# Side-chain replacements in an antibody Fv designed against RimM

The target is the PRC barrel domain of ribosome maturation factor RimM from Francisella tularensis subsp. tularensis: EDEVYFKDLIGCSVKNINNDSFGVVVDIIETDANEVLVCKEDNSEYLIPYVKQYIVSEDLNSKKIVVDWEYDY

The starting Fv is: VH: EVQLVESGGGLVQPGGSLRLSCVASGFTKSTYRHNWVRQAPGKGLEWLSYIYRLIDEMYYADSVKGRFTISRDNAKNSMYLQMNSLRAEDTAVYYCVRKYLIPEGPFPFALGWSWGQGTLVTVSS VL: DIVMTQSPLSLPVTPGEPASISCRSSQSLQSPTRNYLDWYLQKPGQSPQLLIYLASKRASGVPDRFSGSGSGTDFTLKISRVEAEDVGVYYCMQSHQGYTFGQGTRLEIK

Predicted starting complex, target first:
């Protein structure tokens, strides 16, 4: 099920295409439209939609996700 | 909509212990990060602790650090607050609270809180 | 913990007049560009309800007479025209590092 796949995303490091860090995935929220990654680095929290428009790549073996996202989004 | 129900409050003597429970039901998919907040009679709100839903990381306010322990059981959609070494100043209504995402416009996401109705803890001789 | 200081703590207001509440934090709430500061209203006998999030954004269903402003360490909630239904205790809350509420501001109609 999708829940097992979402567990594989927990702990992945998240960076954008400019190598800016958004920390690691600590939770996944479901909405009517899509899932949303909850990413945490230090005291900052980022909510990033888990959709092809914003997820550039993901490598679950290395626990890395690259996003098309910016801090002020 | 998400409904949160606290239980386990009551009268306890100083130095005693009490365990609060919170059960969530309804549309819990949009909620995350589980919290305990209290409000002493006639006083303001005080955040106490939170735990992430999917990882074992917990955070505590200085006022309760070392005395209170937050935990969760995702299979039961429940969370708990173990309160030890209780003091008179811990007398309060205790609320469980979850953050939730409000879908509204593209970005940034709007955030809100779902609150339970509270359970009263009275610490008195 | 980040300390949140509200001013004033008691705010009697004549209906139809504006009101303003200040909130200061001991540390910047900006990270990196967003300000993690919310405003809540707790009406008598009710749970707190969200008014403003991210310093300036109104929550769904909140009348436009409520507005928030500020950045960094200094934030303001304004009510352009106070109505009788606005009575209650107003709290600012930071969500930058854990969560911390201000002491609350009791708004009353005089």

The site spans strands bearing acidic Asp27, Glu30 and Glu45, basic Lys40 and nonpolar Val26, Ile29, Val38 and Leu47, with loops contributing Asn43, Tyr54 and Tyr71. Antibody residues are marked heavy or light and numbered sequentially along each chain; unmarked residues belong to the target.

All structures and binding outcomes here are computed, with no affinity measurements behind them. Each variant is made from the baseline, the best design so far, and compared with it.

## Heavy serine 30 to threonine and heavy tyrosine 50 to lysine

Heavy Ser30 grazes Ile29 and Glu30, and heavy Tyr50 grazes Lys40. Predicted binding is essentially unchanged, so the baseline stays. The threonine packs against Ile29 and the lysine brushes Asn43, but heavy Lys29 loses its backbone hydrogen bond with Glu30. Gains and losses may cancel.

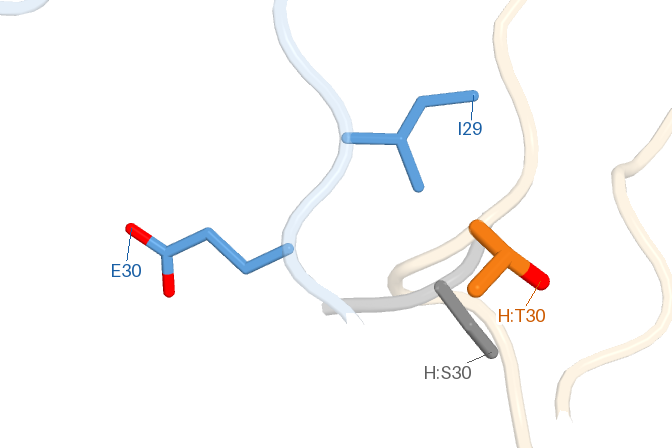
Heavy serine 30 to threonine beside Ile29 and Glu30, with the old side chain gray, the new one orange and target residues blue. Each close-up shows one of several predicted models, with close polar atoms joined by dashes; the text goes by what most predictions agree on, which may be fewer bonds.

## Heavy phenylalanine 107 to tryptophan and light proline 32 to aspartate

Heavy Phe107 rests on Pro49, Tyr54 and Trp69, and light Pro32 on Tyr71. The pair leaves predicted binding about level and is not kept. Tryptophan trades Tyr54 for Tyr73, while aspartate finds no lasting partner. This patch seems to accommodate a larger ring.

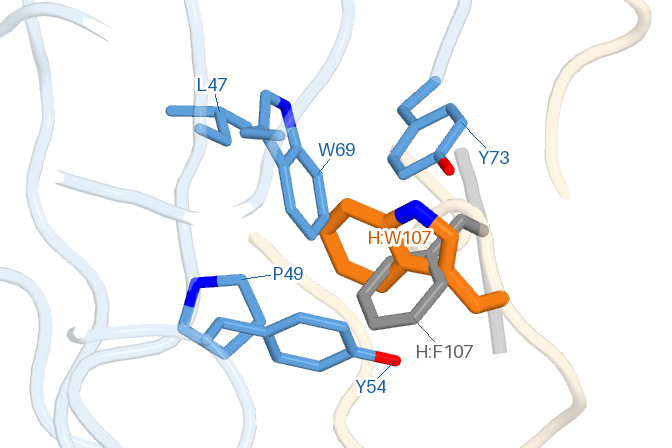
Heavy phenylalanine 107 to tryptophan, with Pro49, Tyr54, Trp69 and Tyr73.

## Heavy leucine 54 to proline and light serine 31 to asparagine

Heavy Leu54 lies against Ile10 and Asp27, while light Ser31 hydrogen-bonds to Ser44. Predicted binding is weaker, and both replacements are dropped. The complex is too uncertain for contacts to be assigned. Proline could distort the CDR-H2 loop, but either replacement may be responsible.

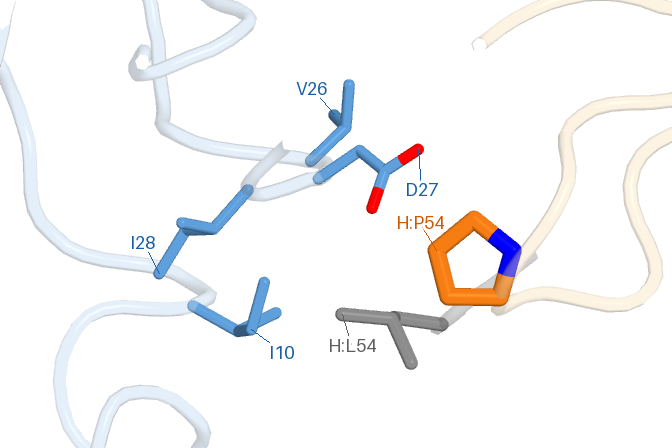
Heavy leucine 54 to proline, with Ile10, Val26, Asp27 and Ile28.

## Heavy leucine 101 to valine

Heavy Leu101, in CDR-H3, packs against Ile29 and Val36. With valine, predicted binding is stronger, and this variant becomes the baseline. Valine itself only skims Leu47, but heavy Tyr32 gains packing on Glu45 and light His96 a backbone hydrogen bond to Asn43. The shorter side chain may let the surrounding loops settle better, although heavy Lys29 loses its salt bridge with Glu30.

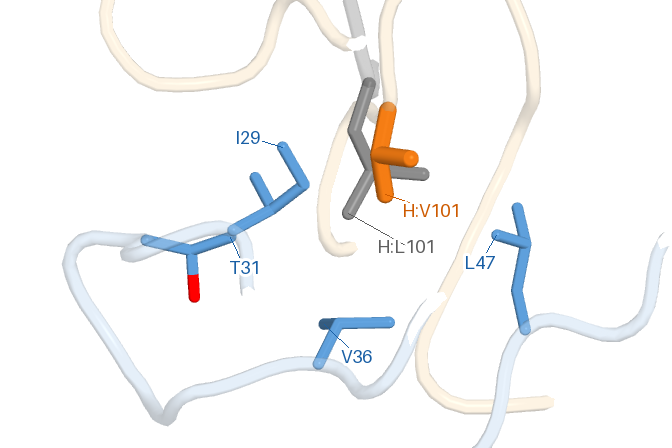
Heavy leucine 101 to valine, with Ile29, Thr31, Val36 and Leu47.

## Light histidine 96 to phenylalanine

Light His96, in CDR-L3, makes a backbone hydrogen bond to Asn43. The replacement weakens predicted binding and is set aside. Phenylalanine packs on Asn43 without that bond. A nonpolar ring may be a poorer neighbour for this polar loop residue.

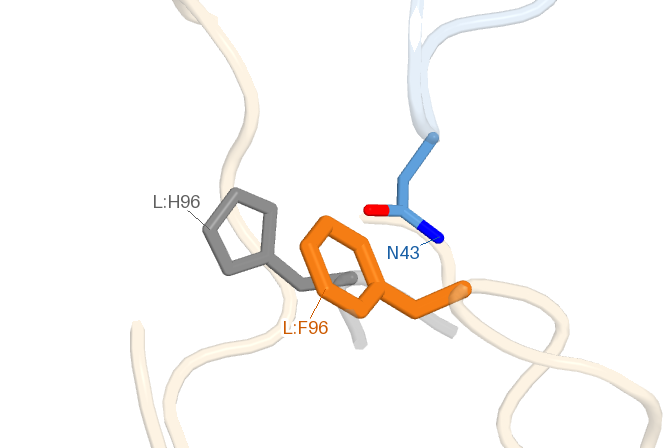
Light histidine 96 to phenylalanine beside Asn43.

## Heavy tyrosine 32 to histidine

Heavy Tyr32, in CDR-H1, covers Asp27, Ile29, Val38, Glu45 and Leu47 and hydrogen-bonds to Glu45. Predicted binding is weaker, so tyrosine stays. Histidine retains only the packing on Ile29 and Val38. Its smaller, more polar ring probably covers this partly hydrophobic surface less well.

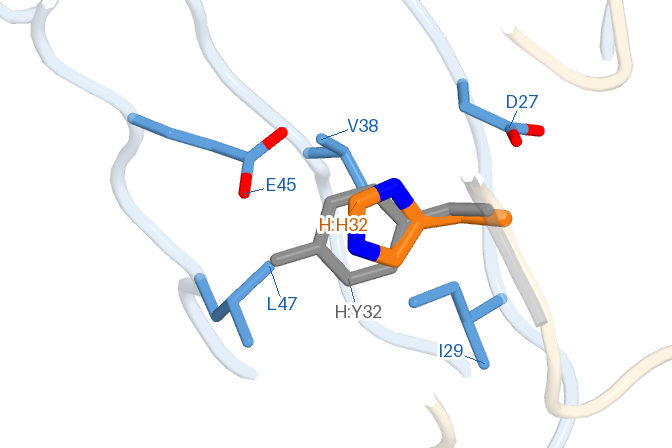
Heavy tyrosine 32 to histidine, with Asp27, Ile29, Val38, Glu45 and Leu47.

## Heavy serine 30 to asparagine and light proline 32 to lysine

Heavy Ser30 sits at the fringe of Ile29 and Glu30, and light Pro32 leans on Tyr71. Together the replacements give stronger predicted binding, and both enter the baseline. The new residues keep the same partners, and heavy Pro103 now reaches Ala33. Lysine may suit the acidic target, but the contacts neither explain the gain nor assign it to either replacement.

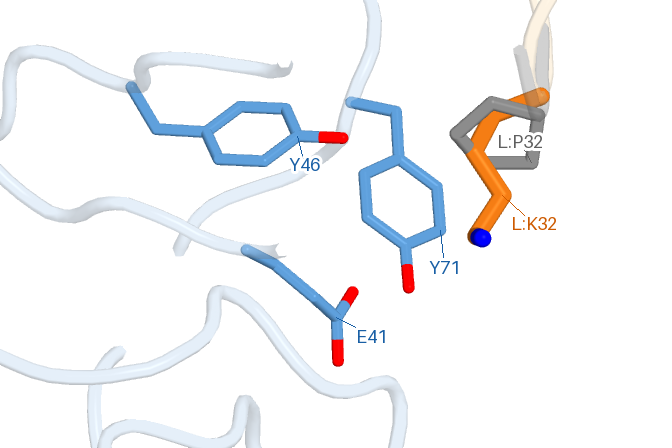
Light proline 32 to lysine, with Glu41, Tyr46 and Tyr71.

## Heavy asparagine 30 to threonine and heavy tyrosine 32 to histidine

Heavy Asn30 lightly touches Ile29 and Glu30; heavy Tyr32 spans the strands and bonds to Glu45. Predicted binding is much weaker, and neither is retained. Threonine remains peripheral. Histidine keeps the Glu45 hydrogen bond but misses Leu47, and heavy Tyr52 loses its hold on Glu45. Histidine is unfavourable alone too, so it probably contributes despite that bond.

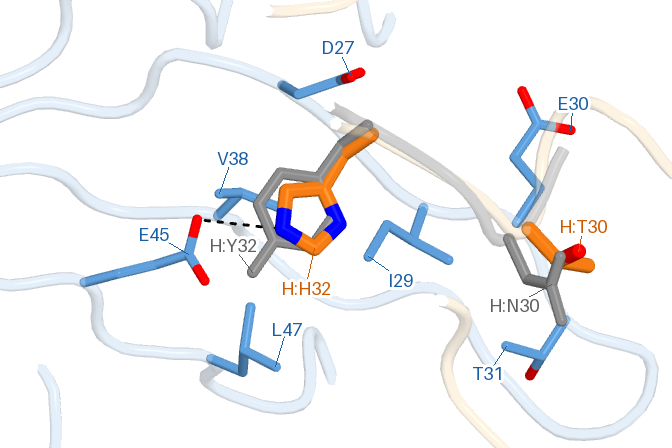
Heavy tyrosine 32 to histidine and heavy asparagine 30 to threonine, with Ile29, Glu30, Val38 and Glu45.

## Heavy lysine 29 to arginine and heavy phenylalanine 107 to histidine

Heavy Lys29 holds Glu30 through a salt bridge and a backbone hydrogen bond, and heavy Phe107 packs on Pro49 and Tyr54. This variant is predicted to bind far more weakly and is discarded. Arginine preserves the Glu30 contacts, whereas histidine shifts to Tyr73, and heavy Tyr52 and heavy Glu57 stop packing on Lys40. The loss may reflect this wider rearrangement and cannot be pinned on one replacement.

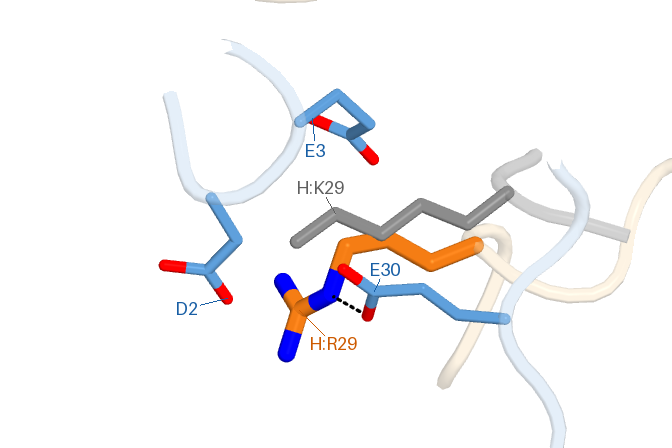
Heavy lysine 29 to arginine, with Asp2, Glu3 and Glu30.

## Heavy arginine 53 to glutamate and light tyrosine 36 to serine

Heavy Arg53 forms a salt bridge with Asp27 and bonds to the Ile28 backbone; light Tyr36 packs on and hydrogen-bonds to Ser44. Predicted binding weakens, leaving the baseline in place. Glutamate keeps only a backbone hydrogen bond to Asp27, and serine has no steady contact. Both the charge reversal beside an acid and the lost reach are plausible causes.

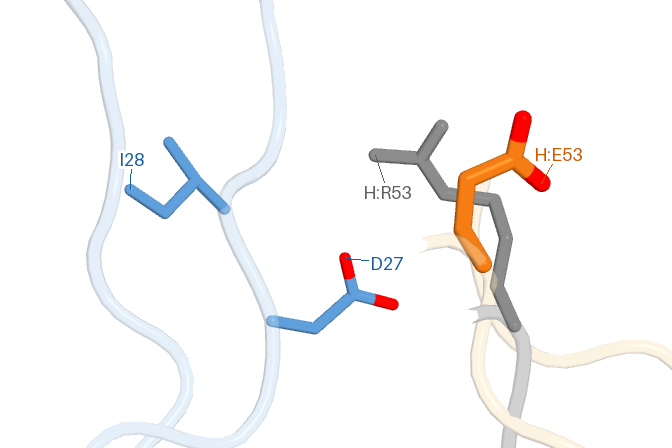
Heavy arginine 53 to glutamate beside Asp27 and Ile28.

## Heavy proline 108 to arginine and heavy leucine 111 to tyrosine

In CDR-H3, heavy Pro108 has no persistent target contact, and heavy Leu111 packs on Leu47. Stronger predicted binding makes this pair the new baseline. Tyrosine keeps Leu47, packs on Glu45 and hydrogen-bonds to its backbone, so a ring with a polar tip appears to suit this strand. Arginine engages nothing steadily, but could contribute through charge or loop shape.

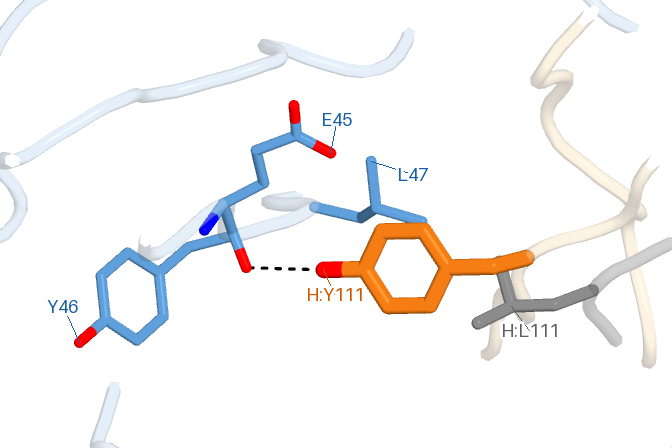
Heavy leucine 111 to tyrosine, with Glu45, Tyr46 and Leu47.

## Heavy leucine 54 to asparagine

Heavy Leu54 packs against Asp27. Predicted binding is weaker, and leucine is retained. Asparagine hydrogen-bonds to Asp27 and the Ile28 backbone, yet heavy Tyr52 loses contacts with Val26, Lys40 and Glu45, and heavy Arg33 approaches the like-charged Lys40. The new bonds seem to cost the fit of neighbouring residues.

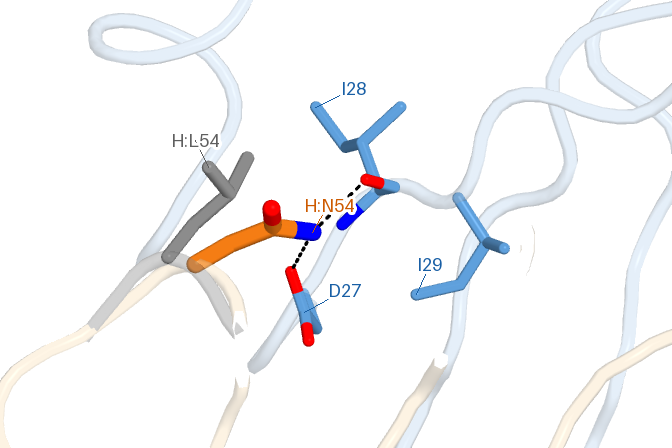
Heavy leucine 54 to asparagine near Asp27, Ile28 and Ile29, with the old binder laid onto the new pose.

## Heavy leucine 54 to asparagine and heavy phenylalanine 107 to histidine

Heavy Leu54 touches Asp27, and heavy Phe107 now lies on Val51, Gln53 and Tyr54. The combination is predicted to bind more weakly and is not adopted. Histidine hydrogen-bonds to Gln53 and Tyr54, while asparagine makes the same bonds as before, with the same losses at heavy Tyr52. Asparagine alone could account for the decline; histidine does not rescue it.

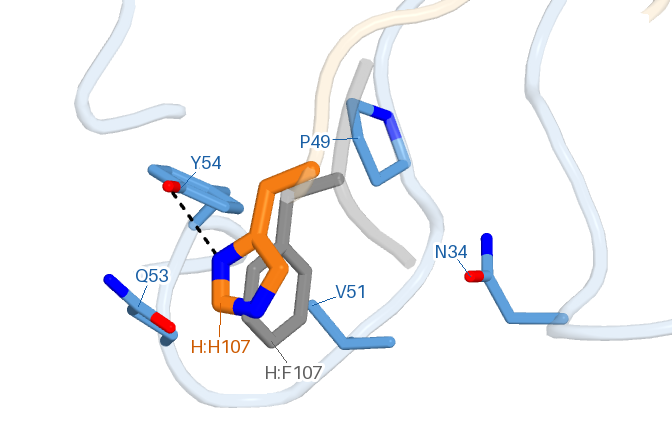
Heavy phenylalanine 107 to histidine, with Val51, Gln53 and Tyr54.

## Light histidine 96 to phenylalanine

In the current baseline, light His96 only brushes Asn43. Phenylalanine again gives weaker predicted binding and is dropped. It packs on Asn43, but neighbouring light Ser95 loses its backbone hydrogen bond to that residue. The added packing may not repay the disturbed polar contact.

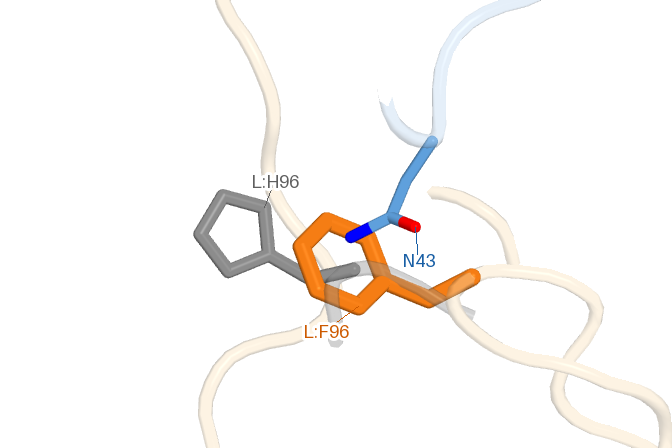
Light histidine 96 to phenylalanine next to Asn43.

## Heavy glutamate 57 to threonine and light histidine 96 to phenylalanine

Heavy Glu57 packs on Lys40 and forms a salt bridge with it; light His96 skims Asn43. Predicted binding falls sharply, so the baseline stands. Phenylalanine packs on Asn43 and bonds to it through the backbone, but threonine has no stable partner, and heavy Tyr52 stops packing on Lys40 and Glu45. The drop exceeds that with phenylalanine alone, suggesting that glutamate helps secure this region.

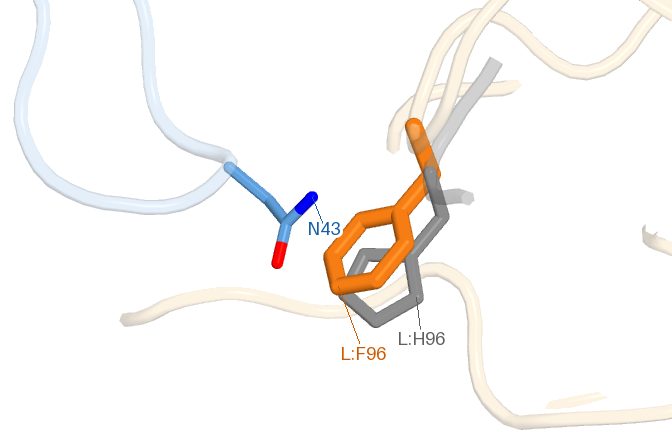
Light histidine 96 to phenylalanine near Asn43, with the old binder laid onto the new pose.

## Heavy tyrosine 32 to phenylalanine and light threonine 33 to proline

Heavy Tyr32 packs on Asp27, Ile29, Val38 and Glu45 and hydrogen-bonds to the last; light Thr33 grazes Tyr71 and Asp72. Predicted binding holds about steady, and the baseline is kept. Phenylalanine preserves the packing without the bond, and proline packs on Tyr71 and Asp72. The ring may matter more than its hydroxyl, unless proline masks a loss.

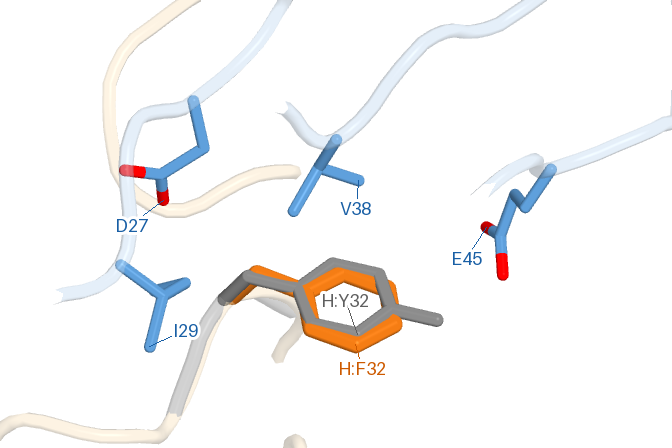
Heavy tyrosine 32 to phenylalanine, with Asp27, Ile29, Val38 and Glu45.

## Heavy tyrosine 32 to phenylalanine and light histidine 96 to phenylalanine

Heavy Tyr32 covers the strands and bonds to Glu45, while light His96 sits at the edge of Asn43. Predicted binding is little changed, and neither replacement is carried forward. Heavy Phe32 again keeps the packing, light Phe96 makes a backbone hydrogen bond to Asn43, and heavy Glu57 loses its salt bridge. The contacts do not explain why the usual cost of light Phe96 disappears here.

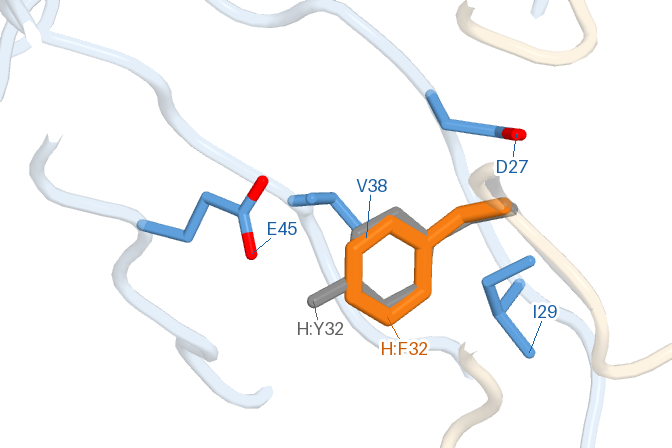
Heavy tyrosine 32 to phenylalanine against Asp27, Ile29, Val38 and Glu45.

## The final design and what the target favours

The best design overall is: VH: EVQLVESGGGLVQPGGSLRLSCVASGFTKNTYRHNWVRQAPGKGLEWLSYIYRLIDEMYYADSVKGRFTISRDNAKNSMYLQMNSLRAEDTAVYYCVRKYVIPEGPFRFAYGWSWGQGTLVTVSS VL: DIVMTQSPLSLPVTPGEPASISCRSSQSLQSKTRNYLDWYLQKPGQSPQLLIYLASKRASGVPDRFSGSGSGTDFTLKISRVEAEDVGVYYCMQSHQGYTFGQGTRLEIK

It carries heavy Asn30, Val101, Arg108 and Tyr111 and light Lys32. Its predicted binding is much stronger than the starting design's, and its interface is modelled with confidence.

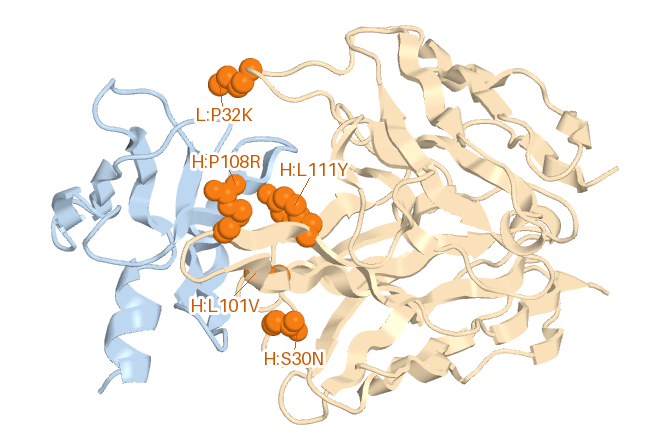
The final complex, with the target pale blue, the binder pale orange and side chains that differ from the start as orange spheres.

The predictions favour aromatic cover of the strands: tyrosine or phenylalanine at heavy 32 over Ile29 and Val38, heavy Tyr52 across Val26, Lys40 and Glu45, and heavy Tyr111 over Glu45 and Leu47. Valine is preferred to leucine at heavy 101, and a large hydrophobic ring suits heavy 107 near Tyr54.

Complementary charges surround this packing. Heavy Arg33 and heavy Lys99 pair with Glu45, heavy Arg53 with Asp27, and heavy Glu57 with Lys40. The light chain adds hydrogen bonds from Asn43 to Glu45, and light Lys32 packs on Tyr71.

The predictions argue against histidine at heavy 32, asparagine at heavy 54 and, in most settings, phenylalanine at light 96. Tested only in pairs, proline at heavy 54, histidine at heavy 107, an acid at heavy 53 and removal of the acid at heavy 57 also warrant caution. A new hydrogen bond appears worthwhile only when the neighbouring packing survives.